The target is a peroxiredoxin family protein from Myxococcaceae.

Target sequence: MNTAVDPQSGAPRPIAVPGRPTLVTFLRGTWCPACRAFLERVKPVFAEARARDIDVAGVVCQGRHWVASWLAVNPLPFPLLADEDRAVAKAWGVFRLLGLDGINIARPATFLIGEDGVVRWAHVGSHLLDRPDNEAILGALKLVDGQRGAFGASSTGTES

Starting binder sequence: QTLLEAFEEILDETIKDINHIESKLENEPLSGDERRFYEDHLAYFKIMAEITSMIIKILKALQ

Folding the sequences together gives this model.
């Protein structure tokens, strides 16, 4: 399953698009202070991923109305998609029926999906505070570009 | 997964988070904001561990 709901439009949206690498992070919930702290901490790293032509998306197991209302007050520089039926979280192996302070939620998890749709790197949290640090995420970005040389991977030409 | 198993998993994870925080507070230099974040979460997780432990005891008694 690779489709969640754009909370603003209500339209289905792919999480990872073929031909483009994607960095995906699952939140336990928009109400979770540790998730909010993580989103703030990773902003510069996620911006670096986008500068390297790596798409970035958040996914949360909540209704689109609640996600949209939260985003109206807490805007993010990348999409946060609603996994309303939890189909994405289940397919990616991060769903849990009962968590510490939530029901039908995702584990804290971060995935790097290659342009071919293959998981190149993943961090699935074993407990609530178990999230990758910024250096681990930055290191992972090299798995889609850093080994192939500058000209083959992308001119992303952010220089141009 | 039974309800008892779910709460036992939650307790185990909560204890891991408590240990994570206690290690941070004891062994690392933290800013004032970082220390407050961890202290608040430590208090929260300790309360939740107590509640979860009580739920587990009740569930075991019902079996």
């Amino acid at each position: 399953m690779n489709t969640a709901v754009d909370p603003q439009s209500g339209a289905p949206r792919p999480i990872a698009v073929p031909g483009r690498p994607t960095l995906v992070t699952f939140l336990r919930g928009t109400w979770c202070p540790a998730c909010r702290a993580f989103l703030e901490r990773v902003k510069p790293v996620f911006a670096e991923a986008r500068a390297r032509d790596i798409d970035v998306a958040g996914v949360v197991c909540q209704g689109r109305h609640w996600v949209a209302s939260w985003l109206a007050v807490n805007p993010l520089p990348f999409p946060l998609l609603a996994d309303e039926d939890r189909a994405v979280a289940k397919a990616w192996g991060v769903f849990r029926l009962l968590g510490l302070d939530g029901i039908n939620i995702a584990r804290p998890a971060t995935f790097l999906i290659g342009e071919d749709g293959v998981v190149r790197w993943a961090h699935v949290g074993s407990h609530l505070l178990d999230r990758p640090d910024n250096e681990a995420i930055l290191g992972a970005l090299k798995l889609v570009d850093g080994q192939r040389g500058a000209f083959g991977a992308s001119s992303t030409g952010t220089e141009s | 997964q039974t309800l008892l198993e779910a709460f036992e998993e939650i307790l185990d994870e909560t204890i891991k988070d408590i240990n994570h925080i206690e290690s941070k507070l004891e062994n690392e230099p933290l800013s004032g904001d970082e220390r407050r974040f961890y202290e608040d979460h430590l208090a929260y997780f300790k309360i939740m561990a107590e509640i979860t432990s009580m739920i587990i005891k009740i569930l075991k008694a019902l079996q």

Nothing here is measured in a lab: every structure and every outcome is a computed prediction.

The first design combines E13S+F37Y+M48W. In the starting binder, Glu13 forms salt bridges with the target's Arg96 and Arg107 and leans on its His127, Phe37 rests against target Ala34 and Ala37, and Met48 meets target Leu100. The design ranks far lower, and its position on the target becomes uncertain. Lost charge pairing or added bulk could each be responsible, so the starting design remains the current lead.

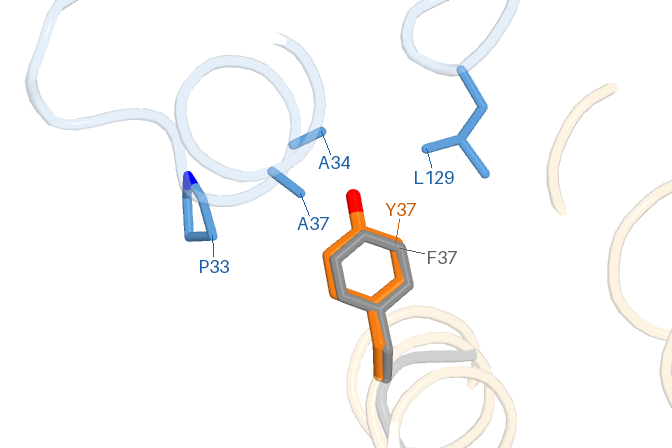
F37Y, overlaid on the earlier pose near target Pro33, Ala34, Ala37 and Leu129, with the old side chain gray, the new one orange and the target blue. Dashes in these pictures mark polar contacts in a single prediction; only those that persist from model to model count as bonds in the text.

I10S replaces an isoleucine on the binder's first helix that nestles against target Leu98, Gly99 and Leu100. Predicted binding drops sharply, with no reliable placement of the binder. Serine is small and polar, and probably leaves this greasy stretch of loop poorly covered.

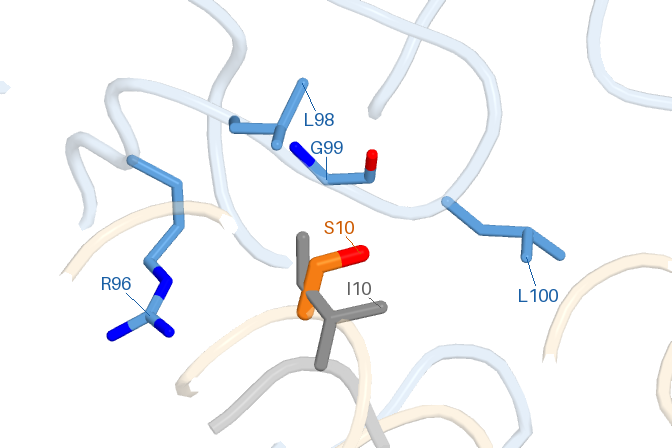
I10S beside target Arg96, Leu98, Gly99 and Leu100.

On the second helix, T52I changes a threonine that only grazes target Leu100. This design ranks higher and becomes the current lead. Ile52 also just grazes Leu100, and binder Tyr44 loses its hydrogen bond to target Asp101, so the contacts don't explain the gain. Isoleucine may simply suit a helix beside a leucine better than threonine does.

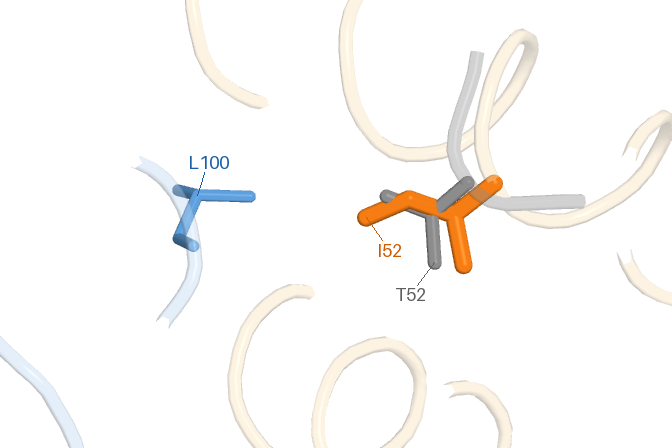
T52I next to target Leu100.

E9S removes the glutamate that forms a salt bridge with target Arg107. The change is predicted to diminish binding greatly, leaving no dependable model of the complex. Serine is short and uncharged, so the likely cause is the missing charge pair.

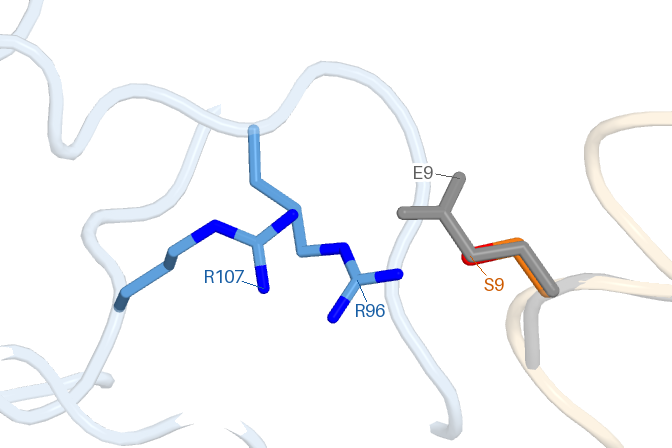
E9S, overlaid on the earlier pose, with target Arg96 and Arg107.

F45L alters a ring that touches three target leucines, Leu100, Leu128 and Leu129. It ranks far below the current lead, and the binder no longer docks convincingly. Leucine is still hydrophobic, which suggests that spanning these residues takes the reach and broad face of phenylalanine.

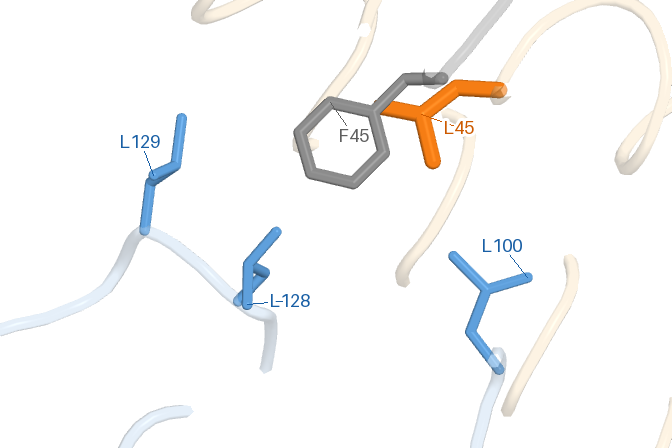
F45L among target Leu100, Leu128 and Leu129.

With H20Y, the residue in question is a histidine lying against target His127 and Leu129 in the current lead. The swap is predicted to boost binding and is carried forward. Tyr20 keeps the same two partners, and its larger ring may cover them more fully.

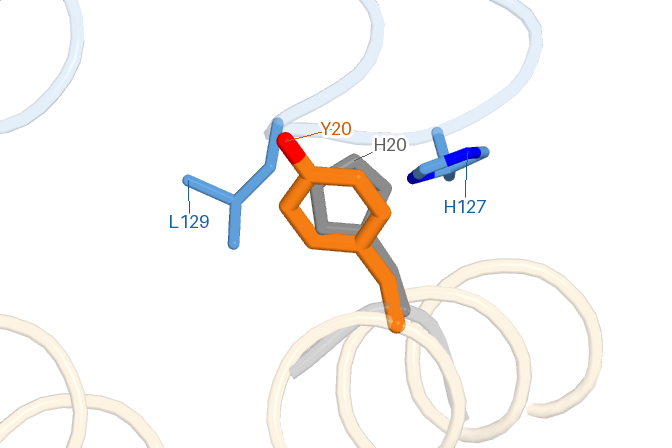
H20Y alongside target His127 and Leu129.

Next comes A6Q+I10V+I21S, all on the first helix. Ala6 brushes target Leu98, Ile10 sits against the target loop from Leu98 to Leu100, and Ile21 contacts target Leu129. The trio ranks higher and takes over as the current lead.

Gln6 lightly touches Leu97 and Leu98, Val10 keeps all three loop contacts, and Ser21 mostly lets go of Leu129, which now meets the binder's Phe37 and Tyr38. Trimming position 21 may make room for those rings, though no single change can be credited. Valine, unlike the earlier serine, keeps position 10 hydrophobic.

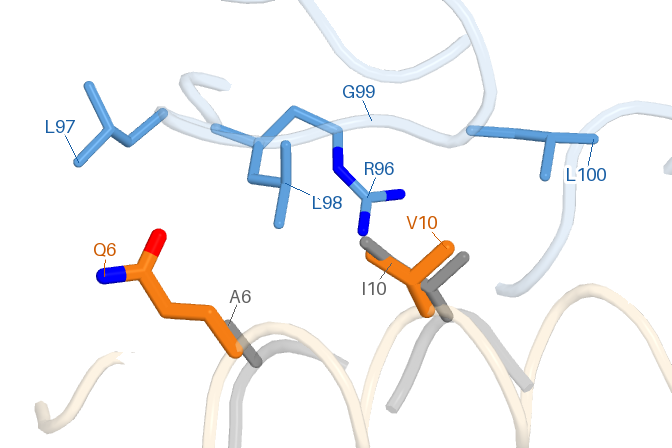
I10V and A6Q along target Arg96, Leu97, Leu98, Gly99 and Leu100.

D17W replaces an aspartate that hydrogen-bonds to target His127 and to the backbone of Leu128 and Leu129, while fitting snugly against all three. The design ranks far lower and cannot be placed with confidence. A compact carboxylate is well suited to accepting bonds from a loop's backbone. Tryptophan cannot do that, and probably crowds the site as well.

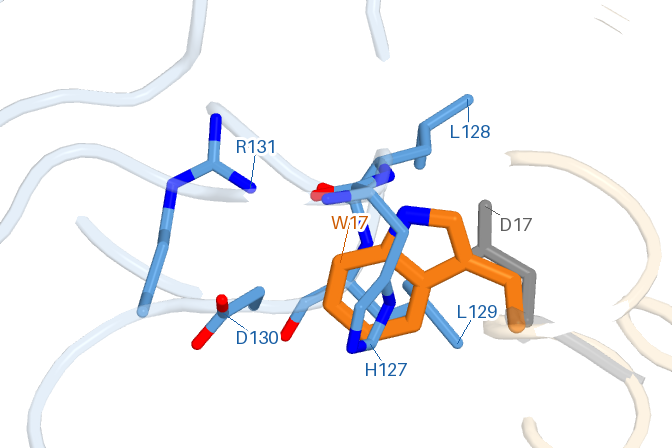
D17W, overlaid on the earlier pose, with target His127, Leu128, Leu129, Asp130 and Arg131.

E13K+K16E+D17R reverses three charges. Glu13 pairs with the two target arginines, Lys16 lies against target His127, and Asp17 grips the loop that follows it. Predicted binding falls steeply, and no clear binding mode emerges. Lys13 would face like charges and Arg17 could not accept the backbone bonds, though the individual effects can't be separated.

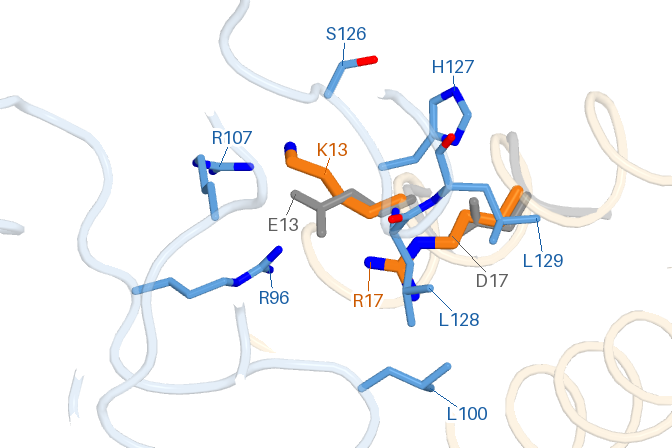
D17R and E13K, overlaid on the earlier pose, near target Arg96, Arg107 and the loop from Ser126 to Leu129.

M48L exchanges the methionine touching target Leu100 for another hydrophobic residue. It ranks far lower. Leu48 still reaches Leu100, while binder Thr14 gains contact with that leucine and binder Tyr44 with target Asp101, so the contacts offer no clear explanation. Perhaps methionine's flexible, unbranched chain fits where a branched one cannot settle.

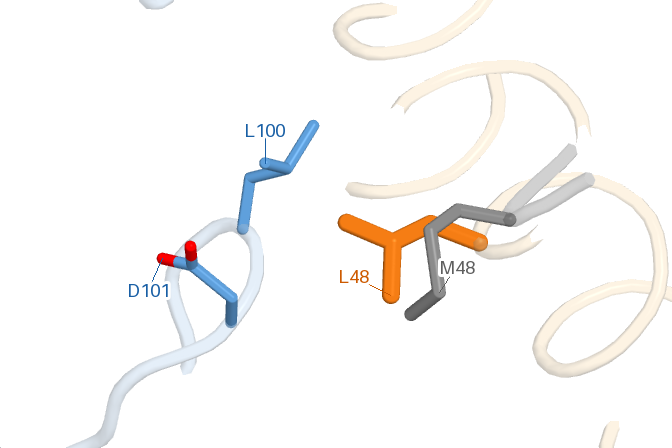
M48L near target Leu100 and Asp101.

Y44W enlarges a tyrosine that, in the current lead, lies against target Leu100 and again hydrogen-bonds to Asp101. The ranking is essentially unchanged, and tyrosine stays. Trp44 touches Leu100, Asp101 and Leu128 without the hydrogen bond, so extra surface may offset the lost polar contact.

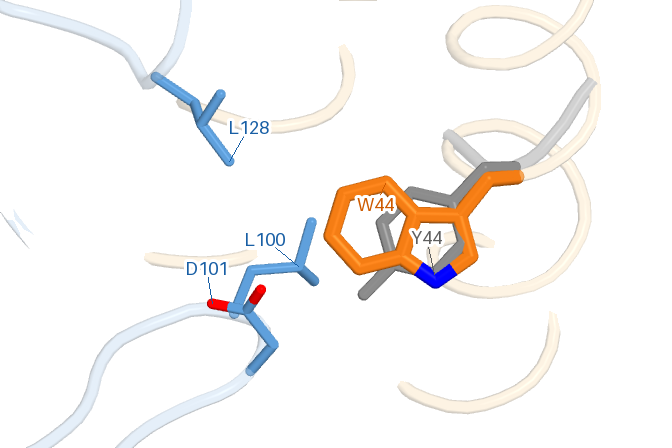
Y44W with target Leu100, Asp101 and Leu128.

E28P falls in the binder's loop, where the glutamate has no lasting contact with the target. Predicted binding holds about level, and the change is not kept. Proline makes no steady contact either, and the loop appears to tolerate its stiffness.

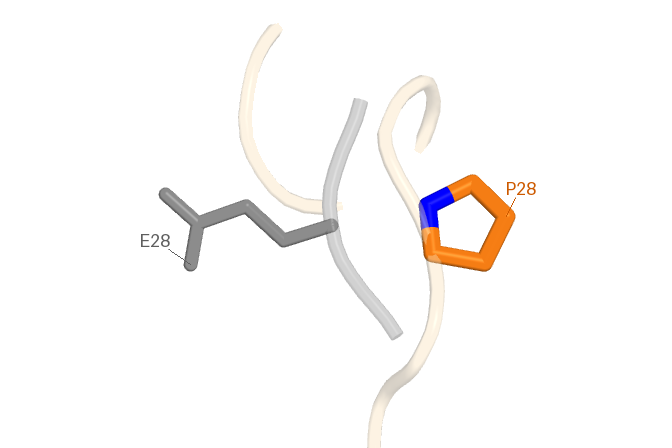
E28P, with no target residue close enough to draw.

In E13R+F45D+M48L, the changes fall on the glutamate bridging target Arg96 and Arg107, the phenylalanine among the three target leucines, and the methionine beside target Leu100. This design ranks far lower, with no trustworthy placement. M48L was already costly alone, and the other two plausibly add to the damage by putting a positive charge near arginines and a negative one among leucines.

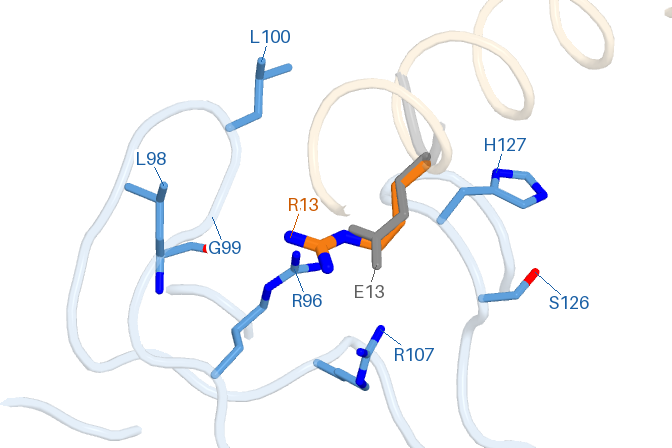
E13R, overlaid on the earlier pose, with target Arg96, Arg107, His127 and nearby loop residues.

Q6H+H41I+I52Y changes three residues with only glancing contacts: Gln6 with target Leu97 and Leu98, His41 with target Pro33, Ala34 and Leu129, and Ile52 with target Leu100. The combination is predicted to diminish binding and is set aside.

His6 sits more firmly on its two leucines, Ile41 remains peripheral, and Tyr52 presses on Leu100 and hydrogen-bonds to the backbone of target Gly99 and Leu100. Binder Thr14 also reaches Leu100, but binder Tyr38 loses Leu129. That loss may matter, and the new contacts evidently don't guarantee a better rank.

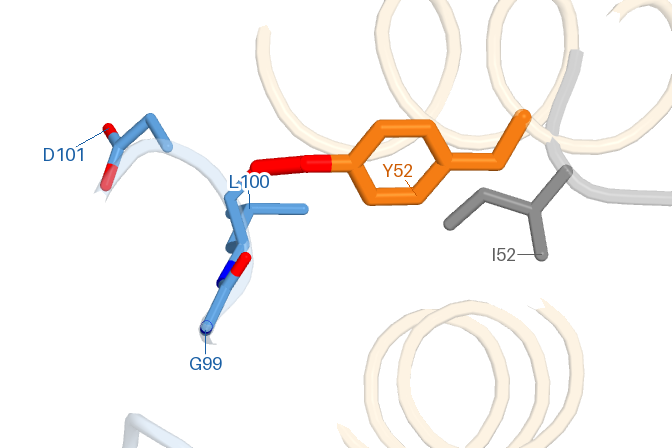
I52Y beside target Gly99, Leu100 and Asp101.

I47V shortens a second-helix residue that makes no consistent contact with the target. It ranks about even with the current lead, which stays in place. Valine doesn't engage the target either, so one carbon fewer probably matters little here.

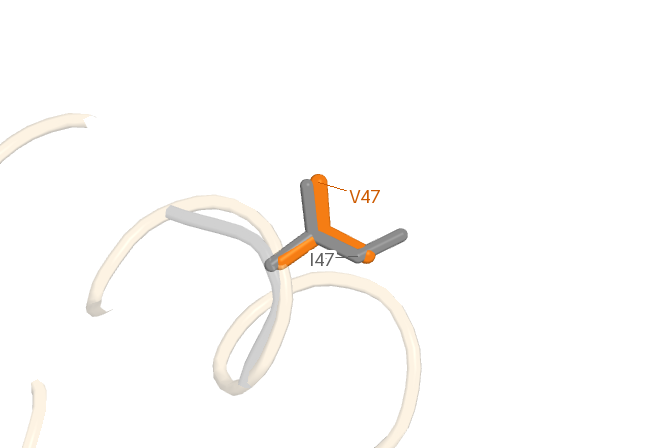
I47V, with no target residue near enough to show.

Y20R+F37I+I52D replaces Tyr20, which covers target His127 and Leu129; Phe37, which meets target Ala34, Ala37 and Leu129; and Ile52, at the edge of target Leu100. Predicted binding is much weaker, and the binder's location is unresolved. Two rings disappear and two charges arrive beside leucines, any of which could be to blame.

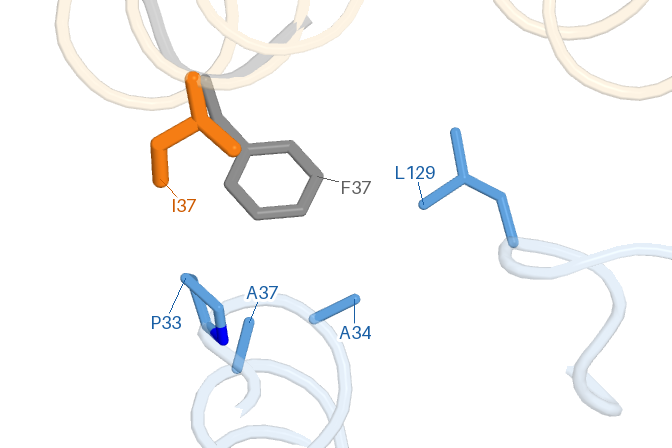
F37I, overlaid on the earlier pose, with target Pro33, Ala34, Ala37 and Leu129.

E9I+K16Q+M48E changes the binder's partners for target Arg107, His127 and Leu100, respectively. The result ranks far lower and yields no convincing complex. Losing the Glu9 salt bridge echoes E9S, and a glutamate at position 48 likely suits Leu100 poorly. The effect of Gln16 can't be read from this combination.

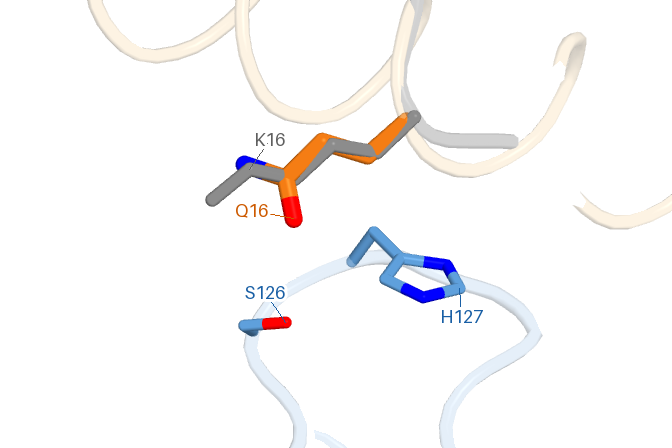
K16Q, overlaid on the earlier pose, next to target Ser126 and His127.

D17V+S21N+H41F replaces the aspartate bonded to the target loop from His127 to Leu129, along with Ser21 and His41, which both skim target Leu129. It is predicted to diminish binding severely, and the docking is again uncertain. Valine's side chain cannot form hydrogen bonds, making it the likeliest culprit, although the larger residues at 21 and 41 could also crowd Leu129.

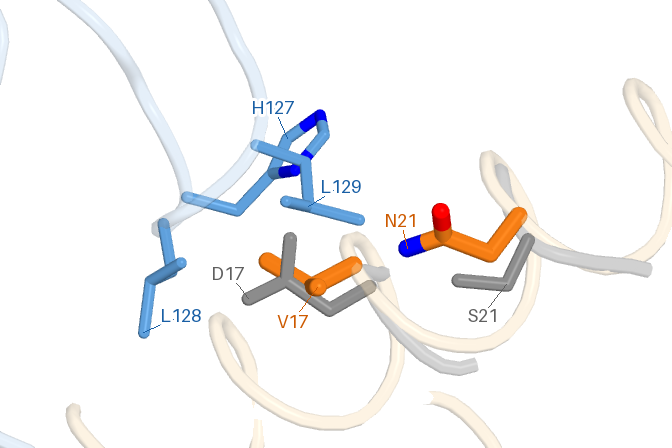
D17V and S21N, overlaid on the earlier pose, with target His127, Leu128 and Leu129.

The best design overall carries A6Q+I10V+H20Y+I21S+T52I. It ranks far higher than the start, and its interface is predicted with confidence.

Final binder sequence: QTLLEQFEEVLDETIKDINYSESKLENEPLSGDERRFYEDHLAYFKIMAEIISMIIKILKALQ

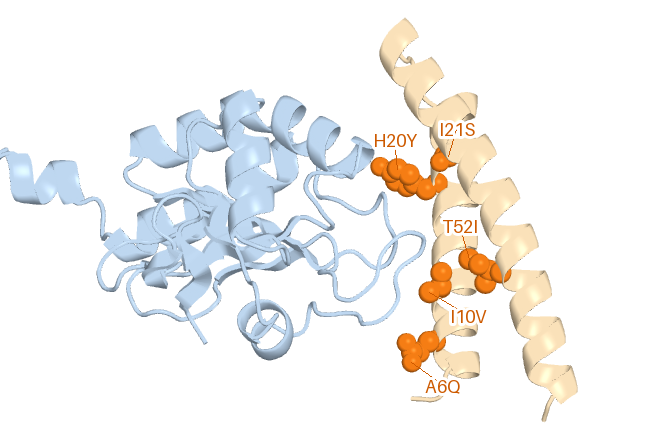
The final complex, with the target pale blue, the binder pale orange and side chains that differ from the start as orange spheres.

For this target, the predictions favor a binder that holds two loops with a row of acidic residues and a hydrophobic face. On the first helix, Glu9 and Glu13 meet the target's arginines, and Asp17 accepts bonds from the backbone of target Leu128 and Leu129. Single changes support the roles of Glu9 and Asp17, while Glu13 was only changed in combinations.

Around the target's leucines, the predictions favor valine or isoleucine at binder position 10, phenylalanine at 45, methionine at 48, tyrosine at 20 and isoleucine at 52. Position 44 accepts either tyrosine or tryptophan. Phe7 covers target Leu98, and Phe37 and Tyr38 meet target Leu129 beside a small residue at 21, though none of these was tested alone.

The changes to avoid are those that neutralize or reverse the acidic row, put bulk at 17, or bring small polar or charged side chains into the hydrophobic face. Even leucine is a poor predicted substitute at 45 and 48, whereas the changes tried away from the interface, at 28 and 47, make little difference.